The target is Hsp20, a small heat-shock protein from Actinomycetes.

Target sequence: MALMRYDPFRELDRLAEQALAGTRTAHTLPMEAFRRGDQFIVALDVPGMKSDDIDVTVEHNVIEITARRRPLRQDGDELIVDERPQGEFRRQLFLGDNLDPNRLSATCDSGVLTLTVPVSEASKPRKVQIGAAEQSQQAIHAPSAPQTVDA

The site is the edge of a β-sheet, where the target strand from Arg90 to Leu95 offers its backbone for pairing. Nearby lie a hydrophobic patch, formed by target Met31, Ala33, Phe40, Leu93 and Leu95, and the positive charges of target Arg35, Arg90 and Arg91.

Starting design, a 65-residue minibinder: GIRYRVILERRTGDWLYRHIRFYDEDDPENRRPLDELDIFAEGPEARRIIEAKAREVLRALRAHQ

Predicted structure:
């Protein structure tokens, strides 16, 4: 994982975007994403939700996360403060072809949904072997001159 | 039509992340995002996906208008 260098202008943009997000919707799950070796990992905050409250679907290269939170209060309770977002939460991720979402795994623990997506085998470098021919006698030994053994 | 805006962009090594919001072209100042997308791809692949998403958003908007 490489850390972006700190940039005060990017920090100001982040603060402005957080302010705009606060005036539009609270139904997006907060997320971090990072690479760990050959795996792409996404963690999403899902406080107060169980695995039965969360759906993770993969179609093509799109991962869609939907989650539901119901209030803990019941009919007859006297509501005094109501700041917890309730209802449906959704986030849609598009992954590049260097990742293999068909091997996605997901866990939910302590209010965090963790998705792990391996790097696609087709995106890894491969060494192409050069097929042997009858004259596969390339220079073989460093100090020795190549020798034709056919006499 | 549909207009999209890159809300946040970060580059780490070979990775490019963008958070994108889609708006109605008739929405002044982009006040009501219709949908959003997090994309971890770049180049022609990313452009294709953004455009496909915009068409999907437009179809959904018109089907419910």
């Amino acid at each position: 994982m490489a850390l972006m260098r700190y940039d005060p202008f990017r920090e100001l943009d982040r603060l402005a975007e957080q302010a705009l997000a606060g005036t539009r919707t609270a139904h997006t799950l907060p997320m971090e994403a990072f690479r760990r070796g050959d795996q792409f990992i996404v963690a999403l905050d899902v406080p107060g939700m169980k695995s039965d409250d969360i759906d993770v679907t993969v179609e093509h290269n799109v991962i869609e996360i939907t989650a539901r939170r119901r209030p803990l209060r019941q009919d007859g309770d006297e509501l005094i403060v109501d700041e917890r977002p309730q209802g449906e939460f959704r986030r849609q991720l598009f992954l590049g072809d260097n990742l293999d979402p068909n091997r996605l795994s997901a866990t939910c623990d302590s209010g965090v949904l963790t998705l792990t997506v391996p790097v696609s085998e087709a995106s890894k470098p491969r060494k192409v072997q050069i097929g042997a021919a009858e004259q596969s006698q390339q220079a073989i030994h460093a100090p020795s001159a190549p020798q034709t053994v056919d006499a | 039509g549909i207009r999209y805006r890159v809300i946040l962009e970060r580059r780490t090594g070979d990775w490019l992340y963008r958070h994108i919001r889609f708006y109605d072209e008739d929405d002044p100042e982009n006040r009501r995002p219709l949908d959003e997308l997090d994309i971890f791809a770049e180049g022609p692949e990313a452009r294709r996906i953004i455009e496909a998403k915009a068409r999907e958003v437009l179809r959904a908007l018109r089907a419910h208008q």

The binder's third strand runs along this edge, with Asp38 and Phe40 making backbone hydrogen bonds to it. Both chains have a Phe40, so each is identified by its chain. All structures and binding outcomes here are computed predictions, and none has been measured.

## Variant 1

Thr12Lys + Tyr17Trp + Phe40Val is predicted to weaken binding relative to the starting design. Binder Val40 keeps the backbone hydrogen bonds of the phenylalanine but no longer reaches target Ala33 or Leu93. Trp17, on the binder's second strand, picks up both as the binder shifts, while position 12 has no stable contact. Losing the ring at binder position 40 is a plausible cost, though the swaps are not tested separately.

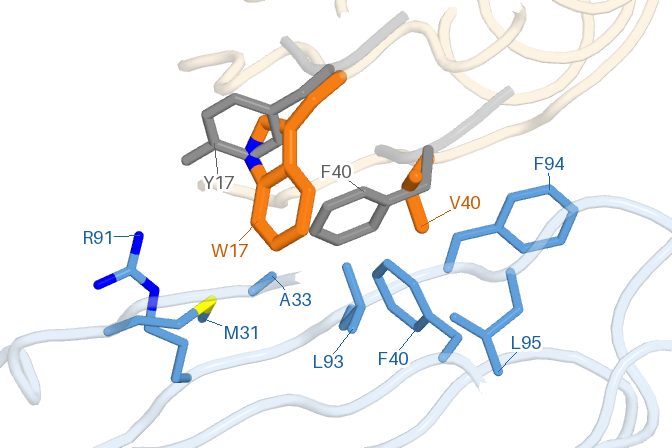
Phe40Val and Tyr17Trp near target Met31, Ala33, Phe40 and Leu93, with old side chains gray, new ones orange and target residues blue. Dashes in these pictures mark polar contacts in a single prediction; the text counts only contacts that most of the models share.

## Variant 2

For Arg21Tyr, the prediction is that binding stays about level. The arginine, on the binder's second strand, sits near the like charge of target Arg24, whereas the tyrosine only grazes target Leu20. Removing that possible repulsion brings no clear benefit, and the swap is not kept.

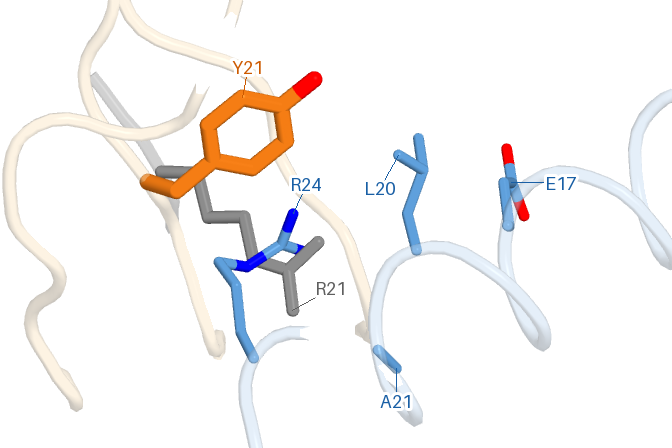
Arg21Tyr with target Glu17, Leu20, Ala21 and Arg24.

## Variant 3

With Asn30Pro + Pro33Thr + Glu45Asp, modelled affinity is far lower than for the best design so far. The variant cannot be placed reliably on the target. Of these binder loop residues, only Glu45 has steady contacts beforehand, lying against target Phe94, Gly96 and Asp97 and hydrogen bonding to the Asp97 backbone. A shorter acid might lose that reach in this pose, or moving a proline might distort the loop. The causes cannot be separated.

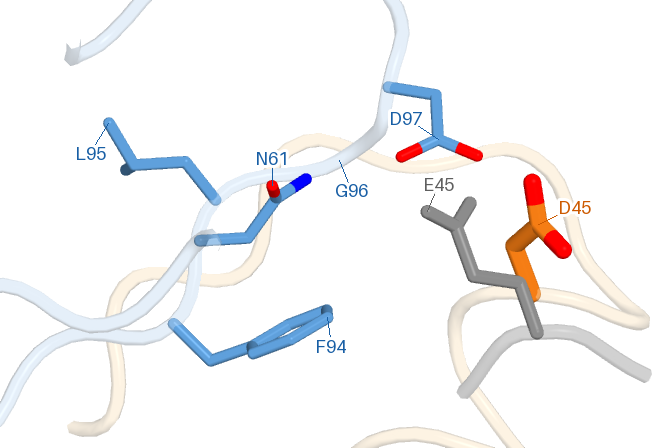
Glu45Asp, overlaid on the earlier design's pose, near target Phe94, Gly96 and Asp97.

## Variant 4

Ile7Arg + Asn30Gln + Arg31Glu in the binder is expected to leave affinity roughly intact. On the first strand, position 7 trades a faint touch on target Glu17 for contact with target Arg24, where added packing may offset charge repulsion. In the binder's loop, Gln30 makes no lasting contact and Glu31 just brushes target Leu20. The starting design stays.

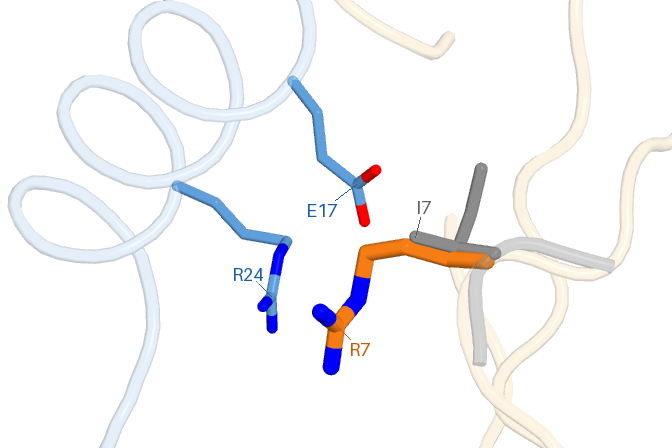
Ile7Arg with target Glu17 and Arg24.

## Variant 5

In the computed comparison, Arg11Lys + Arg31Lys + Asp38Glu weakens binding. Only position 38 is at the interface. Glutamate keeps the salt bridge to target Arg91 but loses the backbone hydrogen bond to target Gln92. The binder shifts, separating its Asp35 from target Arg90 and its Leu37 from target Gln92. The extra methylene probably preserves the charge pair at the expense of strand pairing.

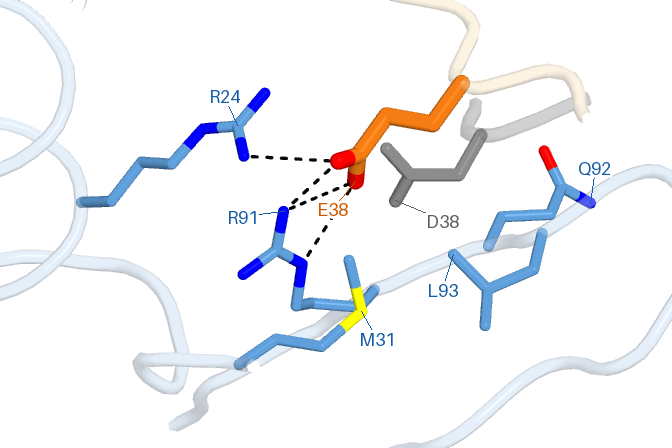
Asp38Glu with target Met31, Arg91, Gln92 and Leu93.

## Variant 6

The call for Asp38Thr + Phe40Asp + Ile49Val is that predicted binding drops sharply. No dependable complex emerges, so only the old contacts offer clues. The swaps remove the acid paired with target Arg91, put a charge where a ring meets the hydrophobic patch, and shorten a helix residue resting on target Phe94. Burying a carboxylate is usually costly, but any of these changes could contribute.

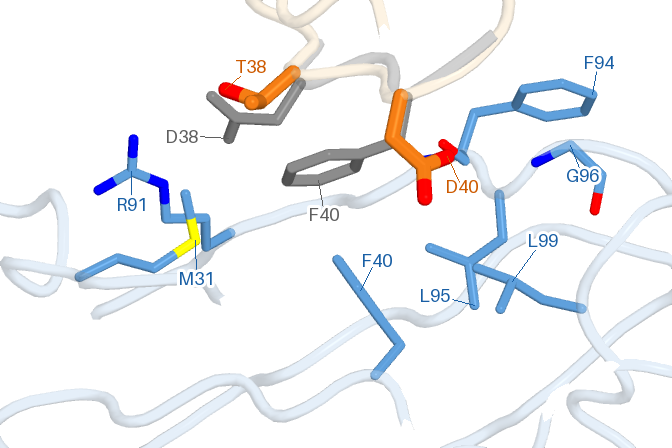
Phe40Asp and Asp38Thr, overlaid on the earlier design's pose, near target Met31, Phe40, Arg91 and Leu95.

## Variant 7

Against the best design so far, Arg21Lys + Asn30Asp + Asp38Lys + Phe40Val has far lower predicted affinity. Its position on the target is again uncertain. In the old arrangement, binder Lys38 would face target Arg91, turning attraction into repulsion, and binder Val40 would cover less of the hydrophobic patch. These third-strand swaps are likelier causes than the peripheral ones at 21 and 30.

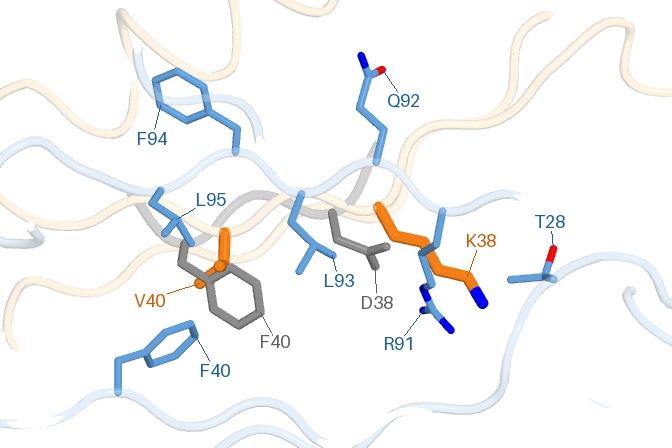
Phe40Val and Asp38Lys, overlaid on the earlier design's pose, near target Phe40, Arg91, Leu93 and Leu95.

## Variant 8

Glu29Thr is expected to leave affinity about where it is. Neither side chain at this binder loop position holds a contact with the target, which fits the outcome. The swap is not carried forward.

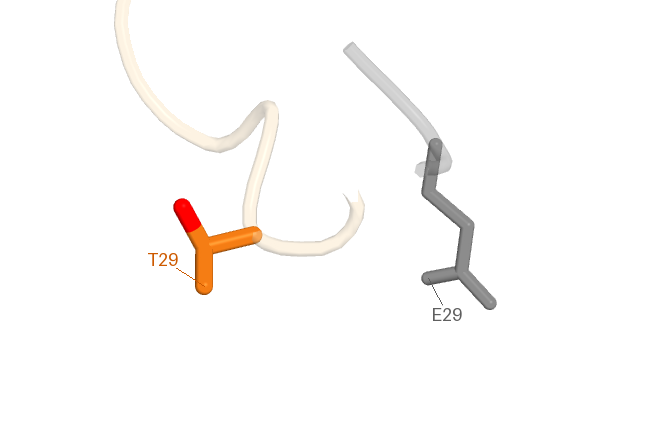
Glu29Thr, with the old binder overlaid on the new pose and no target residue close enough to draw.

## Variant 9

Asp27Leu is predicted to strengthen binding, and this variant becomes the best design so far. The loop residue has no steady target contact before or after, so the effect appears indirect. The binder settles differently: its Leu37 meets target Leu93, its Phe40 meets target Met31, and its Glu42 forms a salt bridge with target Arg35. Binder Glu45 and Lys53 move away from the like charges of target Asp97 and Arg90, although Lys53 loses a hydrogen bond to target Gln92. The contacts do not show why the swap causes this shift.

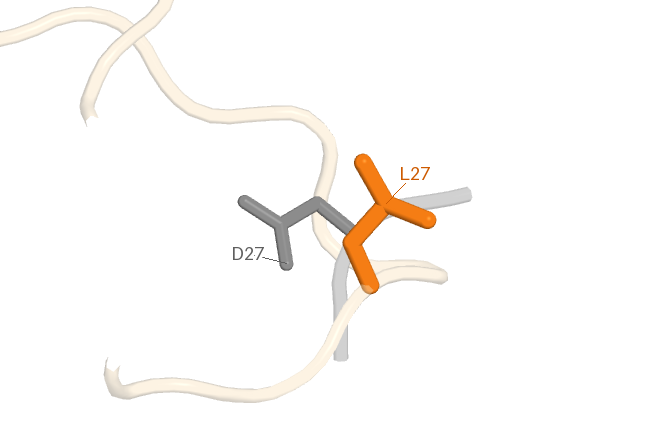
Asp27Leu, with no target residue close enough to draw.

## Variant 10

For Lys53Trp, computed binding is down by a large margin. The lysine, on the binder's helix, now rests against target Phe94. Tryptophan keeps that contact and adds target Asn61, but the binder moves, parting its Leu37 from target Leu93 and its Ile49 from Phe94. The bulky indole seems to disrupt more useful packing than it supplies.

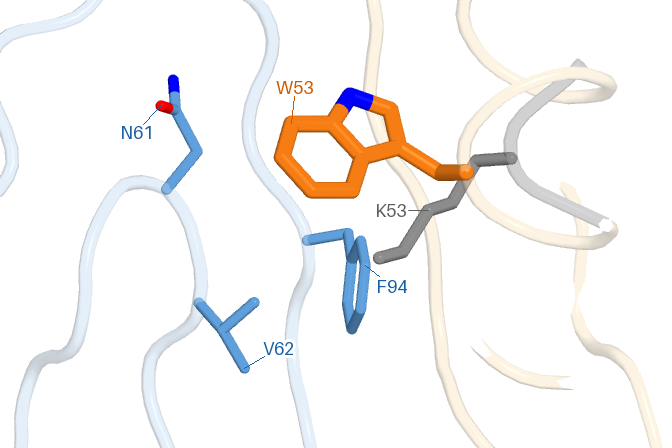
Lys53Trp with target Asn61, Val62 and Phe94.

## Variant 11

With Trp15Ser + Glu36Gln + Leu37Phe + Asp38Thr, predicted affinity falls far below the best design so far. No reliable binding arrangement is found. Serine is too small to replace binder Trp15 against target Arg35, Phe40 and Leu99, and threonine cannot form the salt bridge to target Arg91. Binder Leu37, which lies on target Gln92, Leu93 and Phe94, also grows bulkier, while Glu36 has only light contacts to lose. No single swap can be blamed.

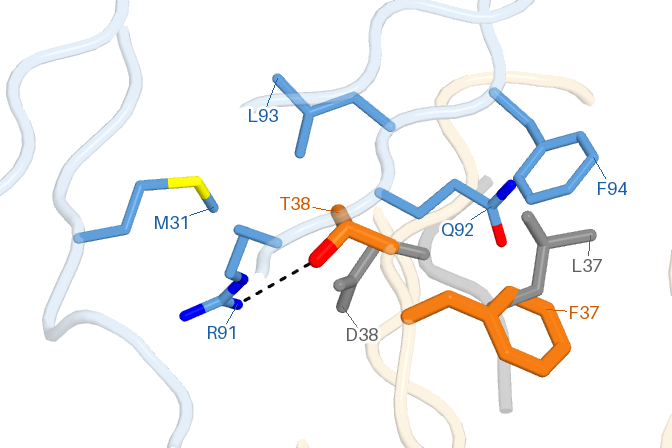
Asp38Thr and Leu37Phe with target Met31, Arg91, Gln92, Leu93 and Phe94.

## Variant 12

Leu8Ala in the binder is expected to leave affinity essentially unchanged. This first-strand position has no stable contact with the target as either residue, so the interface apparently does not need its bulk. The Asp27Leu design remains the base.

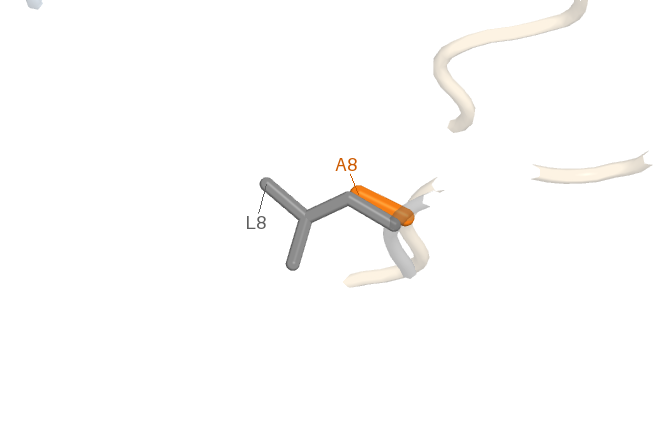
Leu8Ala, with no target residue near enough to show.

## Variant 13

Asn30Glu is predicted to make little difference to binding. The binder's loop asparagine has no steady partner, and the glutamate comes near the like charge of target Glu17. Any repulsion seems minor, perhaps because water screens it. The swap is not kept.

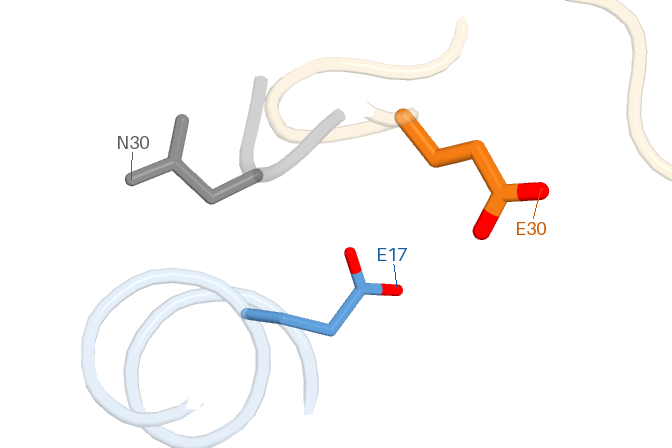
Asn30Glu near target Glu17, with the old binder overlaid on the new pose.

## Variant 14

The call for Arg18Leu + Ile39Ala + Glu45Asp is that predicted binding goes up, and all three swaps are carried forward. On the binder's third strand, Ala39 still touches target Phe94. Binder Ile50 now reaches that ring from the helix, while binder Leu37 loses target Leu93. A smaller residue at 39 may make room for the helix, though this variant does not isolate it. Positions 18 and 45 have no steady target contact on either side of this comparison, so Glu45Asp meets a different setting than in variant 3.

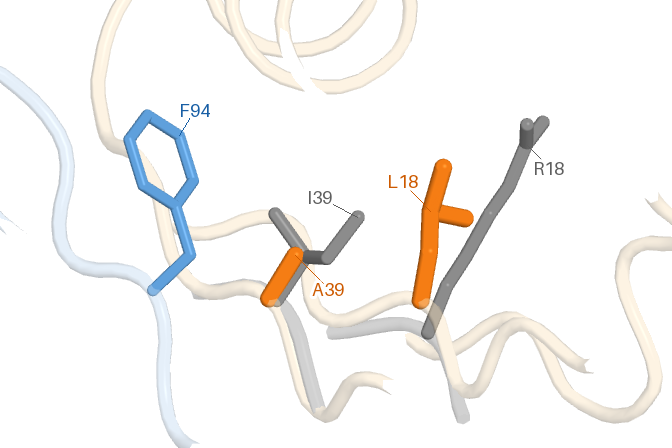
Ile39Ala and Arg18Leu with target Phe94.

## Variant 15

Compared with the best design so far, Leu18Arg + Leu27Glu + Ala39Val has similar modelled affinity and is not kept. Binder Val39 stays on target Phe94. Binder Ile50 loses that ring while binder Phe40 gains target Leu93, possibly an even trade. Positions 18 and 27 remain out of steady contact, and their acceptance of charged residues suggests that neither strictly needs leucine.

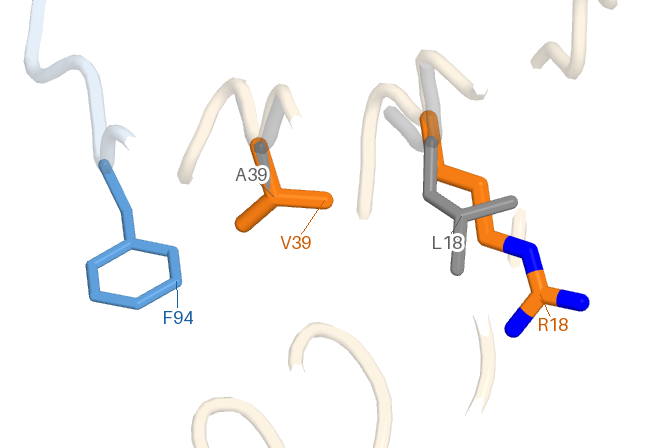
Ala39Val and Leu18Arg with target Phe94.

## Variant 16

Glu36Gln + Leu37Phe + Ala41Leu is expected to lower affinity greatly. All sit on the binder's third strand. Position 36 loses its backbone hydrogen bond to target Gln92, Phe37 keeps the leucine's contacts with target Gln92 and Phe94, and Leu41 only skims the target. Elsewhere, binder Tyr17 gains a hydrogen bond to target Arg91 and binder Phe40 reaches target Leu93. Larger side chains may strain the paired strand, but the contacts do not account well for so large a drop.

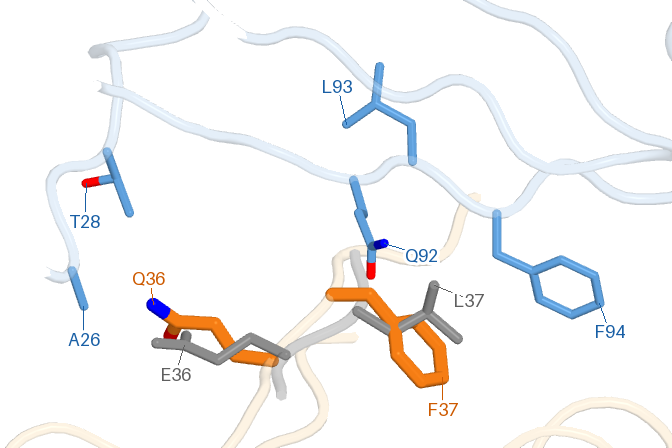
Leu37Phe and Glu36Gln with target Thr28, Gln92, Leu93 and Phe94.

## Variant 17

For Asp38Ser + Phe40His + Glu42Arg, predicted binding is steeply down. The complex is too uncertain to read. Beforehand, binder Asp38 and Glu42 pair with target Arg91 and Arg35, and binder Phe40 sits between them on the hydrophobic patch. Removing one charge, reversing the other and making the ring more polar probably spoils the strand's chemical match to the site.

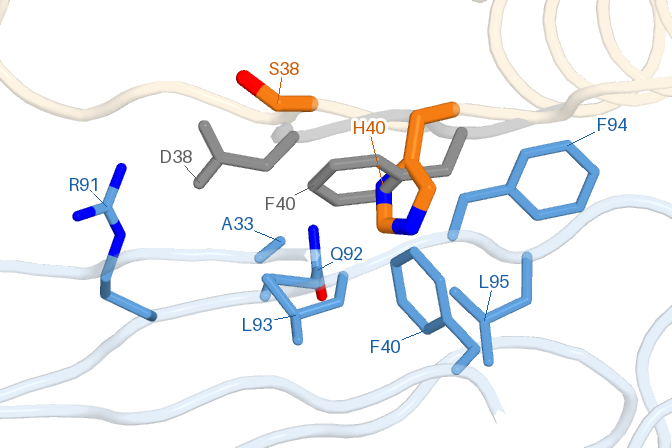
Phe40His and Asp38Ser, overlaid on the earlier design's pose, near target Ala33, Phe40, Arg91 and Leu93.

## Variant 18

Leu37Asn is predicted to weaken binding. The third-strand leucine lies against target Gln92 and Phe94, and asparagine keeps only Gln92. The binder shifts, and a new backbone hydrogen bond between its Glu42 and target Asn98 does not make up the difference. As a lone swap, this supports the value of nonpolar packing between position 37 and the target's Phe94 ring.

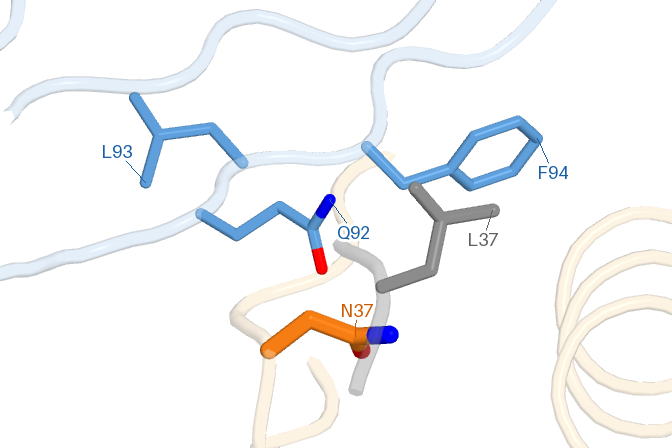
Leu37Asn with target Gln92, Leu93 and Phe94.

## Variant 19

With Leu8Ala + Asp14Ser + Asn30Asp + Pro33Thr, computed affinity is higher than for the best design so far, and the swaps are kept. Position 8 is on the binder's first strand and the others are in loops. None has a steady target contact before or after, so the contacts leave the gain unexplained. Leu8Ala alone is about neutral in variant 12, which hints at the loop swaps or a combined effect.

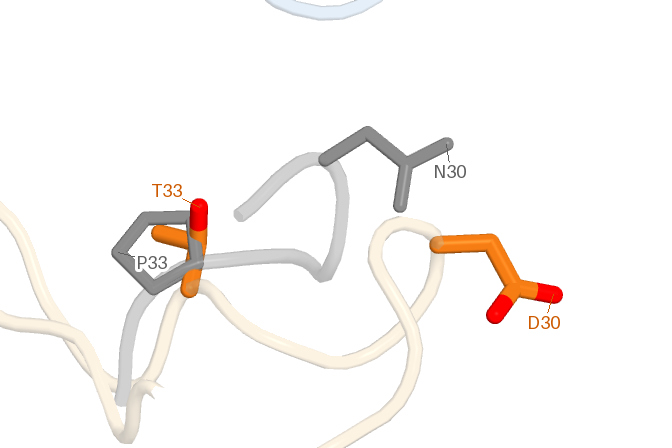
Pro33Thr and Asn30Asp, with no target residue close enough to draw.

## The resulting design

Variant 19 is the best overall, with far better predicted binding than the start and a confidently modelled interface. It carries Leu8Ala + Asp14Ser + Arg18Leu + Asp27Leu + Asn30Asp + Pro33Thr + Ile39Ala + Glu45Asp.

Final sequence: GIRYRVIAERRTGSWLYLHIRFYDEDLPEDRRTLDELDAFAEGPDARRIIEAKAREVLRALRAHQ

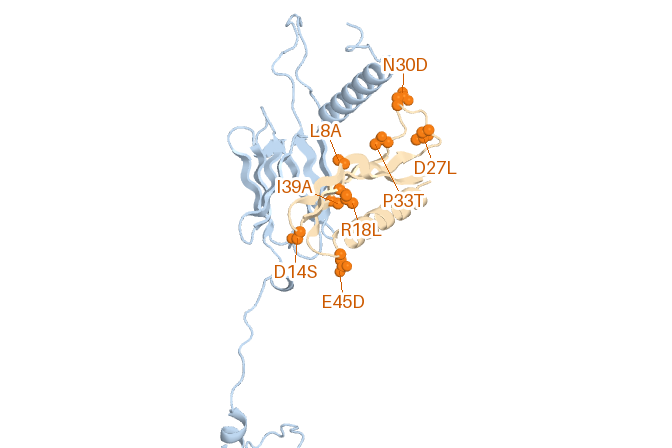
The whole final complex, with the target pale blue, the binder pale orange and side chains that differ from the start as orange spheres.

## What this target wants from a binder

The predictions favor a binder strand that pairs with the backbone of target Gln92, Phe94 and Gly96. On it, they favor aspartate at 38 for target Arg91 and phenylalanine at 40 for the patch of target Met31, Ala33, Phe40 and Leu95. Every variant that changes either has weaker predicted binding, though always alongside other swaps. Acids at binder positions 35 and 42 meet target Arg90 and Arg35, and binder Trp15 adds a large aromatic surface against target Arg35, Phe40 and Leu99.

Around target Phe94, the predictions favor closely fitted aliphatic packing from the binder: leucine at 37, a small nonpolar residue such as alanine or valine at 39, and Ile49, Ile50 and the chain of Lys53 from the helix.

The clearest things to avoid, each tested alone, are polar asparagine at 37 and bulky tryptophan at 53. Combined swaps also argue against lengthening, removing or reversing the acid at 38, putting a small or polar residue at 40, and adding bulk at 37 and 41. Binder loops tolerate many swaps, and every predicted gain includes a loop change with no steady target contact. The predictions therefore favor keeping the strand's main contacts while varying the scaffold around them.